A protein surface that mixes charged and oily side chains poses a double problem. A binder must cover the hydrocarbon, yet compensate every charge that it strips of water. Such a surface occurs on the small ribosomal subunit protein bS6 from Actinomycetota, where a helix lies beside a strand and adjoining loops. The binder here is a nanobody, and all structures and binding outcomes described are computed predictions, not measurements.

The target sequence is: MRPYEIVVILDAHLEEAAVQAVINRTGELLSASGGQLTRADKWGKRRLAYEIDHRSEGYYLLMEVSVEPDAVSELDRSLRLTEGVVRHKIVRMPEHSGARAARPRADEPALAGPEHTE

The starting nanobody is: DVQLVESGGGLVQPGGSLRLSCAYSGSISSIYVMDWYRQAPGKERELVAGIQSSEFFPADSTNYADSVKGRFTISRDSAKNTVYLQMNSLKPEDTAVYYCNANVKRGGRVYSYWGQGTQVTVSS

The predicted pose of the binder on its target:
């Protein structure tokens, strides 16, 4: 089992139930593969650092998961196929206890995913 | 729109092999997931194999139904706009119409496109 961080940018117009459905589906997929959804933070609407598909805002969702590498591909596939998910990025977390990728503040522009900057 | 044309089906004896091809057109850079499905008479359509490019691995990511793992291989040739399903060690239970499926995401919406299907018959 390896820890991963998933940053999901959702359509800013989604209802709360649709955001929660993404979290629930992720948890279901992880349970089926012996993994675990360890955290889900609804960060809410944020300005995008640059326009994505003619959008200037997105709803940010952070999830932390523990999965086998094979299940990462299945999770990636599920997010690609999910309505309302505009963008997502999966990053392997450092193995050291407590280490995490820094989170954008609510009032700051954010990039899609933690691995790249433009 | 994406248009899909399957080919390569046919009649084969148990233990034999076939390679299915799915030629696709339209905006290729927007295709997120390519799948092969199959439907046997009187049964529901089921996922056989899928392929997508991965940001996290140097090779394409693939997935397979348990019933075909080790026997079937999905691959793609982007230069030819074609996805392949290599089917080895065919069994009578592999008899079905095989469908190519392309999924495209734009602005958070998923658009799904299907070919007309190609028949695979494994005689028993």
């Amino acid at each position: 089992m390896r820890p991963y961080e998933i940053v999901v940018i959702l359509d800013a117009h989604l209802e709360e139930a649709a955001v929660q459905a993404v979290i629930n589906r992720t948890g279901e997929l992880l349970s089926a593969s012996g993994g675990q959804l360890t955290r889900a933070d609804k960060w809410g609407k944020r300005r995008l650092a640059y326009e994505i598909d003619h959008r200037s805002e997105g709803y940010y969702l952070l999830m932390e998961v523990s999965v086998e590498p094979d299940a990462v591909s299945e999770l990636d596939r599920s997010l690609r196929l999910t309505e309302g998910v505009v963008r997502h990025k999966i990053v392997r977390m450092p193995e050291h206890s407590g280490a995490r990728a820094a989170r954008p503040r609510a009032d700051e522009p954010a990039l899609a995913g933690p691995e790249h900057t433009e | 729109d994406v248009q899909l044309v399957e080919s390569g089906g046919g009649l084969v004896q148990p233990g034999g092999s076939l390679r299915l091809s799915c030629a696709y057109s339209g905006s290729i850079s927007s295709i997120y997931v390519m799948d092969w499905y199959r439907q046997a008479p009187g049964k529901e359509r089921e996922l056989v194999a899928g392929i997508q490019s991965s940001e996290f691995f140097p090779a394409d990511s693939t997935n397979y139904a348990d019933s075909v793992k080790g026997r079937f291989t999905i691959s793609r040739d982007s230069a030819k706009n074609t996805v392949y399903l290599q089917m080895n060690s065919l069994k009578p239970e592999d008899t079905a119409v095989y469908y190519c499926n392309a999924n495209v995401k734009r602005g958070g919406r998923v658009y799904s496109y299907w070919g007309q299907g190609t028949q695979v018959t494994v005689s028993s």

Residues are numbered sequentially along each chain, without an antibody numbering scheme. Each mutant is made from, and compared with, the best design so far, called the baseline.

In the starting model, the nanobody's CDR1 and CDR2 loops gather around R77, R80 and L81 of the target's helix. From CDR3, K105 hydrogen-bonds to the backbone of target L79, R80, T82 and V85.

The first mutant combines Y32->E in CDR1 with N103->F and G108->M in CDR3. Y32 rests against target R80 and makes a backbone hydrogen bond with it, N103 touches target L81, and G108 bonds backbone to backbone with target G84. The combination is expected to hurt. E32 forms a salt bridge with R80, F103 stays on L81, and M108 adds contacts with target D11, R55 and V86. However, binder K105 no longer lies against R80, and V110 loses its hydrogen bond to target E83. The new contacts may come at the cost of CDR3's fit.

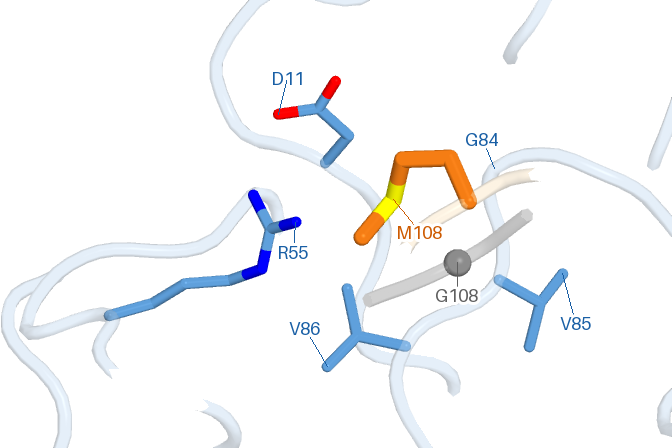
G108->M near target D11, R55 and G84, with the old side chain gray, the new one orange and target residues blue. In every panel, a dashed line is a polar contact in that particular model; the text counts only contacts that most of the models share.

G107->D alters a CDR3 glycine that makes backbone hydrogen bonds with target D53 and R55. By the score, this mutant is far inferior, and no reliable binding pose emerges. In this setting, the carboxylate may lie too near the target's own D53.

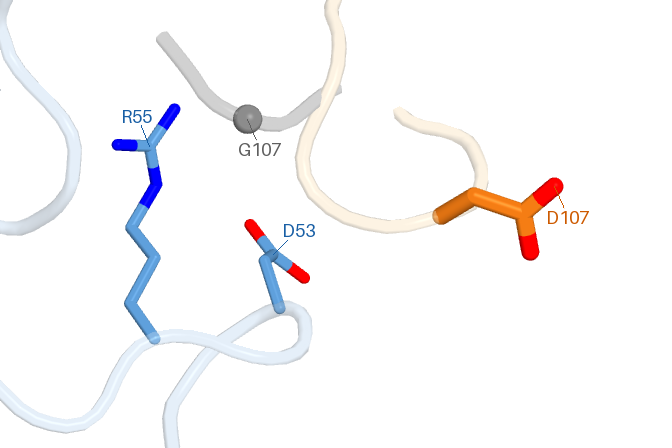
G107->D laid onto the baseline pose, beside target D53 and R55.

In CDR2, Q52 lies against target R77 and R80. Removing its side chain with Q52->G is expected to hurt badly. The model cannot place the nanobody with confidence, perhaps because both arginines lose a supporting surface.

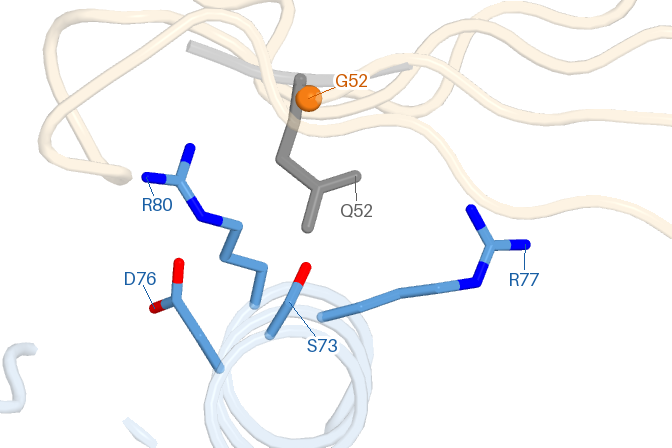
Q52->G laid onto the baseline pose, near target R77 and R80.

Another mutant joins D35->G in CDR1 to G50->V and S53->Y in CDR2. Binder D35 forms a salt bridge with target R77, G50 grazes that arginine, and S53 has a backbone hydrogen bond with target R80. The result is far inferior by the score, with no dependable pose. Loss of the salt bridge and crowding by larger side chains are both plausible causes.

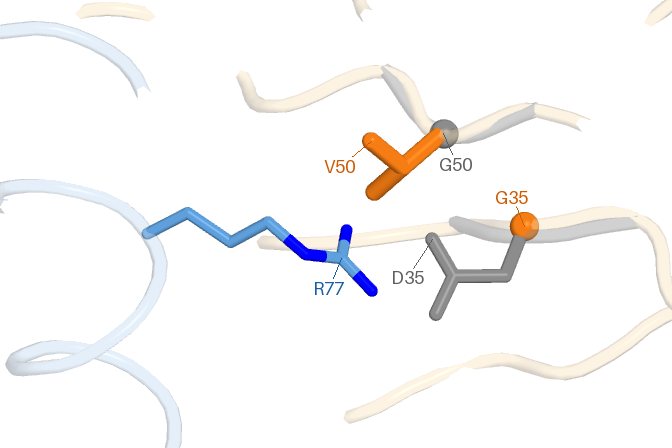
G50->V and D35->G laid onto the baseline pose, around target R77.

D35->N neutralizes the partner of target R77. It comes with G108->F, at the backbone link to target G84, and R109->G, at a residue that only brushes target E83. Together they are expected to hurt severely, and the binding mode becomes uncertain. Asparagine cannot balance the arginine's charge, though the CDR3 changes could matter as much.

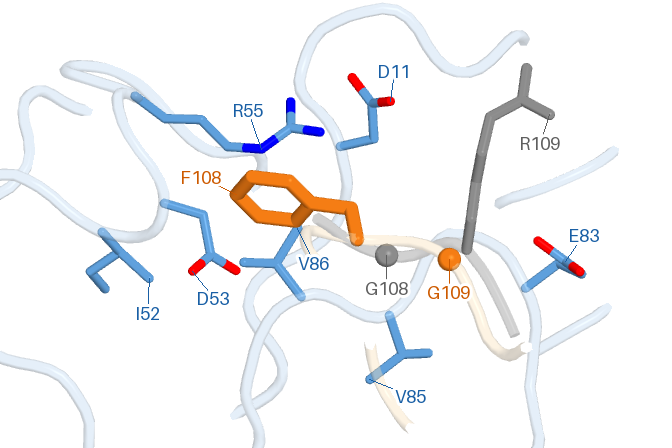
G108->F and R109->G laid onto the baseline pose, near target D11, R55 and E83.

Q52->S shortens the side chain against target R77 and R80, while G107->D replaces the glycine bonded to target D53 and R55. The pair proves far inferior by the score and yields no trustworthy pose. Serine evidently does not rescue the aspartate.

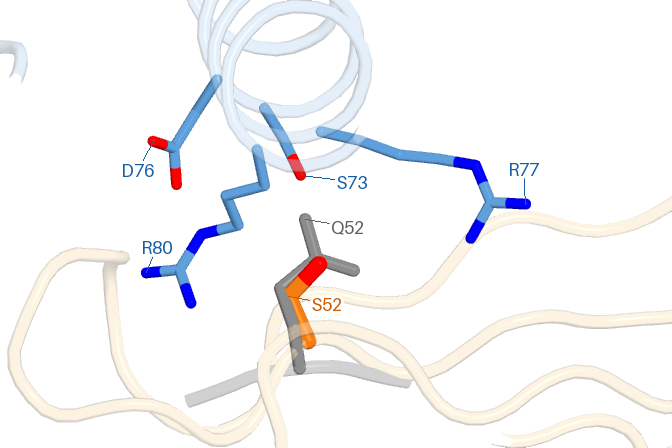
Q52->S laid onto the baseline pose, near target D76, R77 and R80.

Made alone, Q52->S tests the contact with those two arginines directly. It is expected to hurt, though less than the pair. The pose remains doubtful, and serine may offer the arginines too little surface.

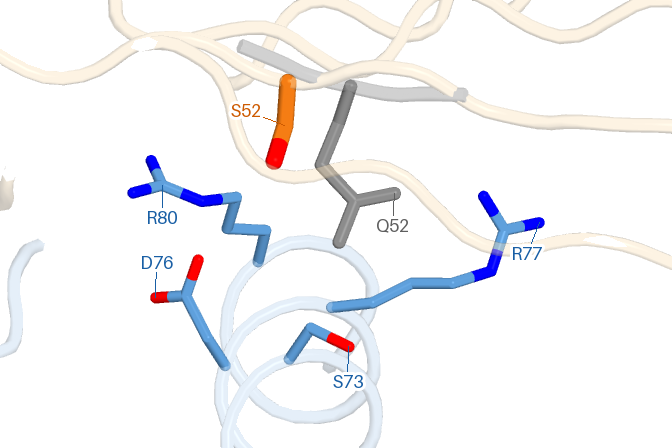
Q52->S with target S73, D76, R77 and R80.

The next mutant carries F56->V in CDR2, where the ring lies on target I90, along with N103->F beside target L81 and R109->S at the fringe of target E83. Its score marks it as far inferior. With no credible pose, contacts cannot say which change is responsible.

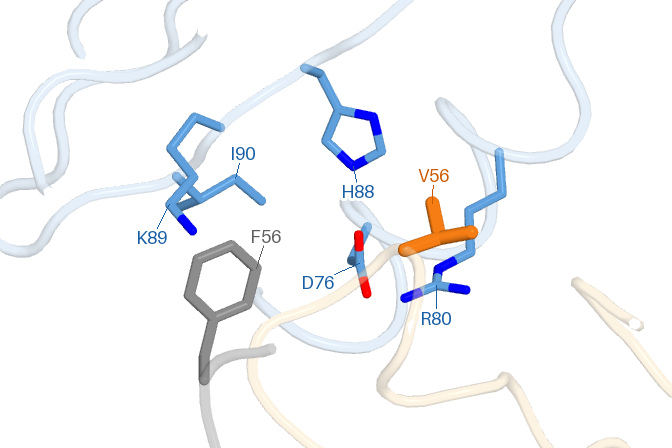
F56->V laid onto the baseline pose, near target D76, R80 and I90.

S53->D places an acid at a CDR2 position that has a backbone hydrogen bond with target R80. This change is expected to help, and the mutant becomes the baseline. Binder D53 keeps the bond and adds a salt bridge to the same arginine, while I31 gains contact with target R80 and V33 with target R77. The likely benefit is a complementary charge on a residue that is already well positioned.

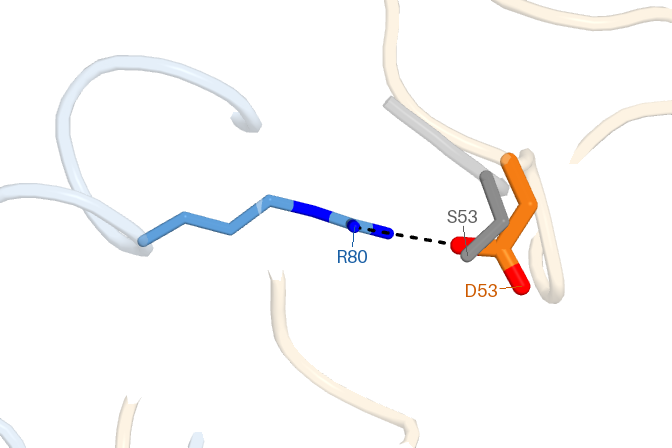
S53->D beside target R80.

G107->D returns on this baseline, where the glycine only skims target I52, D53, R55 and V86. It is again far inferior by the score, without a convincing pose. The new salt bridge in CDR2 is apparently not enough to accommodate it.

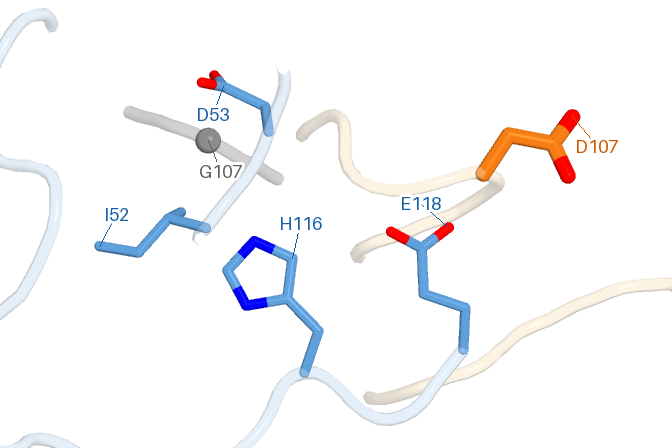
G107->D laid onto the baseline pose, near target I52 and D53.

Q52->K and F56->K replace residues now resting on target R80 and D76, respectively. The same mutant has V110->M, at a CDR3 valine that contacts target L81 and E83. These changes are expected to hurt greatly, and the model finds no secure placement. Two added positive charges near the target's arginines are a reasonable suspect.

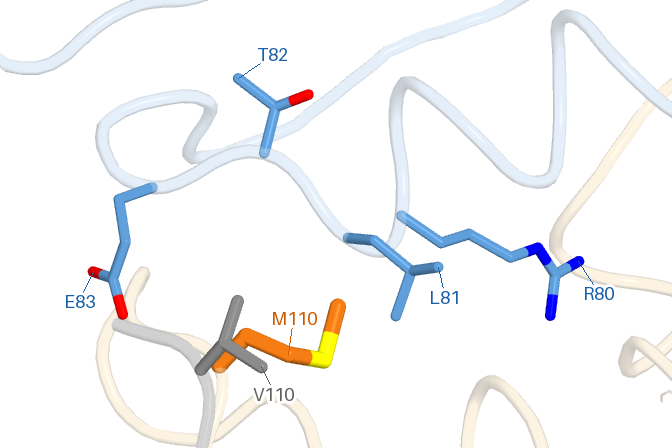
V110->M laid onto the baseline pose, near target L81 and E83.

D35->E and D53->Y alter the two binder acids paired with target R77 and R80. The score ranks the mutant far inferior, and its pose is unresolved. Tyrosine gives up one salt bridge, and the longer glutamate may misalign the other.

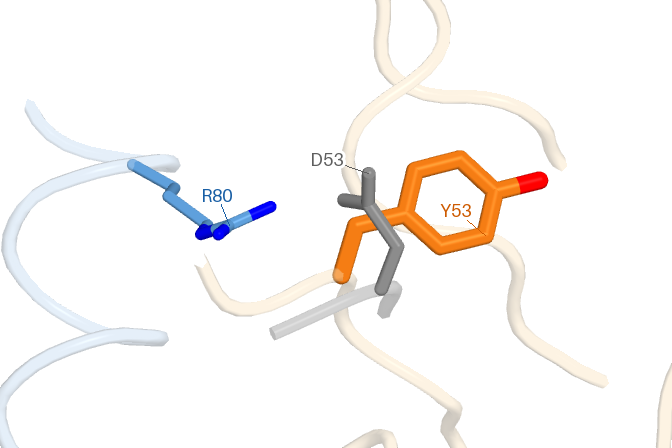
D53->Y laid onto the baseline pose, beside target R80.

I31->L rearranges a CDR1 side chain that touches target R80 and R87, and G108->Q enlarges the residue bonded to target G84. A large loss is expected. Q108 keeps that bond and reaches target D11, and binder R109 pairs with target E83. But L31 scarcely meets R80, binder D53 loses its salt bridge, and V33 and K105 each lose a contact. The loosened hold on R80 probably outweighs the peripheral gains.

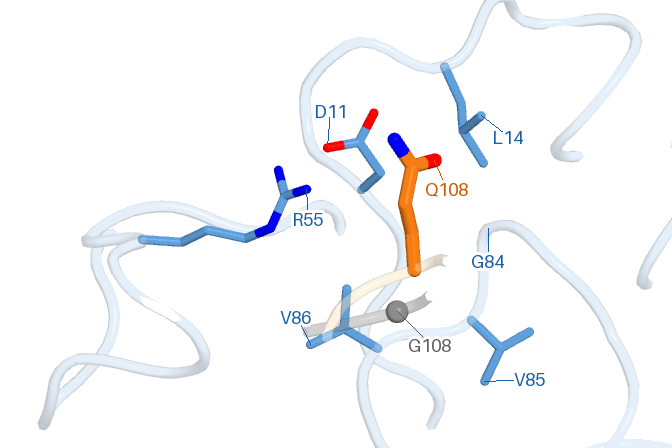
G108->Q near target D11, R55 and G84.

F56->E exchanges the ring lying against target D76 for an acid. The mutant is inferior by the score. E56 makes only glancing contact with target I90. Binder Q52 gains contacts with target S73 and R77, while V33 leaves R77 and K105 leaves target V85. A carboxylate seems ill suited to a partly oily patch that already has an acid beside it.

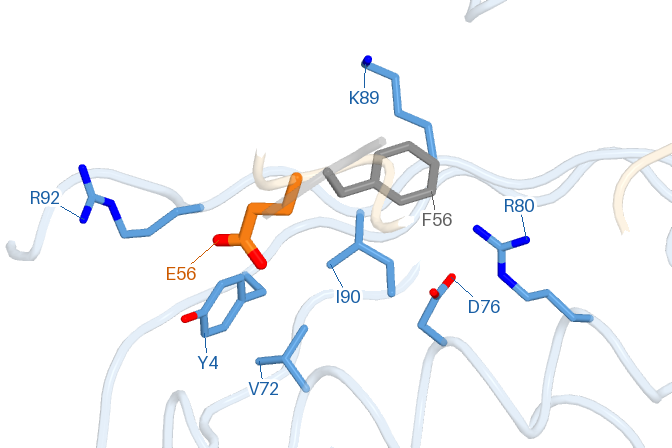
F56->E near target V72, D76 and I90.

Y32->W and Q52->T change two neighbors of target R80, the first held by a backbone hydrogen bond and the second by packing. They accompany G107->D, at the glycine skimming target R55. This combination is superior by the score and becomes the baseline. W32 and T52 preserve their predecessors' contacts, binder V33 loses touch with target R77, and D107 forms both a backbone hydrogen bond and a salt bridge with target R55. Since D107 fares poorly in earlier mutants, W32, T52 or both may adjust the fit so that it can reach the arginine. Threonine's branched shape might supply support that serine and glycine lack, but no mutant isolates this.

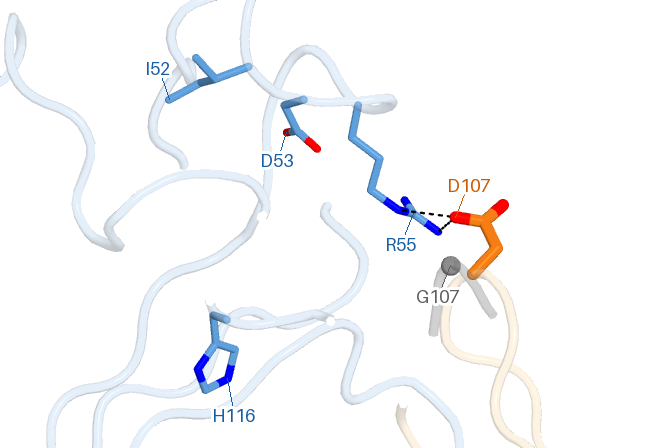
G107->D with target I52, D53 and R55.

S30->D alters a CDR1 residue at the margin of target R80, and F56->L replaces a ring that now contacts target V72, D76 and I90. The two are expected to help, and both are kept. D30 merely brushes target R87. L56 retains V72 and I90 while leaving D76, and binder E55 gains a salt bridge with target K89. Leucine may match the nonpolar patch more neatly, although a contribution from D30 cannot be excluded.

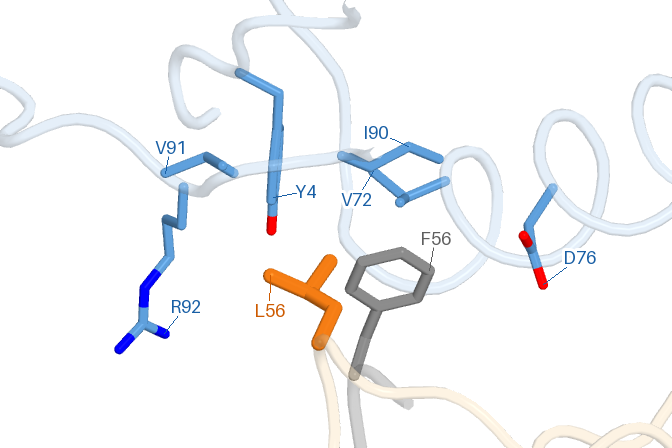
F56->L near target V72, D76 and I90.

This mutant is the best overall, with a confidently modelled interface and a score far superior to that of the start. It carries S30->D, Y32->W, Q52->T, S53->D, F56->L and G107->D.

Its sequence is: DVQLVESGGGLVQPGGSLRLSCAYSGSISDIWVMDWYRQAPGKERELVAGITDSELFPADSTNYADSVKGRFTISRDSAKNTVYLQMNSLKPEDTAVYYCNANVKRDGRVYSYWGQGTQVTVSS

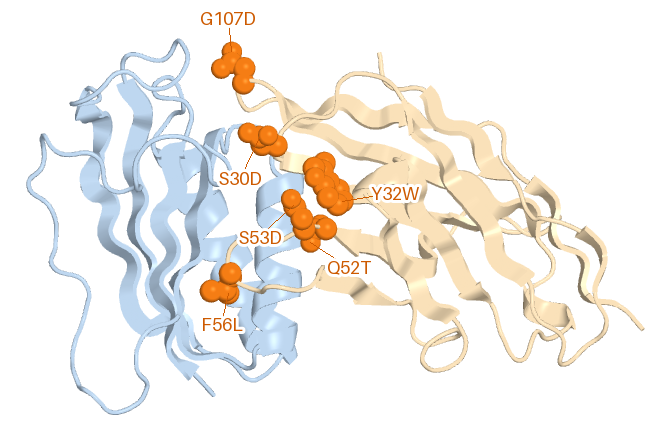
The final complex, with the target pale blue, the nanobody pale orange and side chains that differ from the start as orange spheres.

The predictions favor a binder that meets this target's basic residues with well-placed acids: binder D35 for R77, D53 for R80, E55 for K89 and D107 for R55, the last favored only alongside W32 and T52. Target R80 is the hub, enclosed by binder I31, V33, T52 and K105, with the lysine also bonding to the nearby target backbone. The nonpolar patches favor nonpolar partners, with binder L56 on V72 and I90, and V33 and V110 on L81.

The predictions disfavor glycine or serine at binder position 52 and a charge at 56. Every mutant that replaces D35, enlarges G108 or puts tyrosine at 53 also fares worse, though always with other changes present. An added salt bridge appears worthwhile only when the fit around target R80 survives.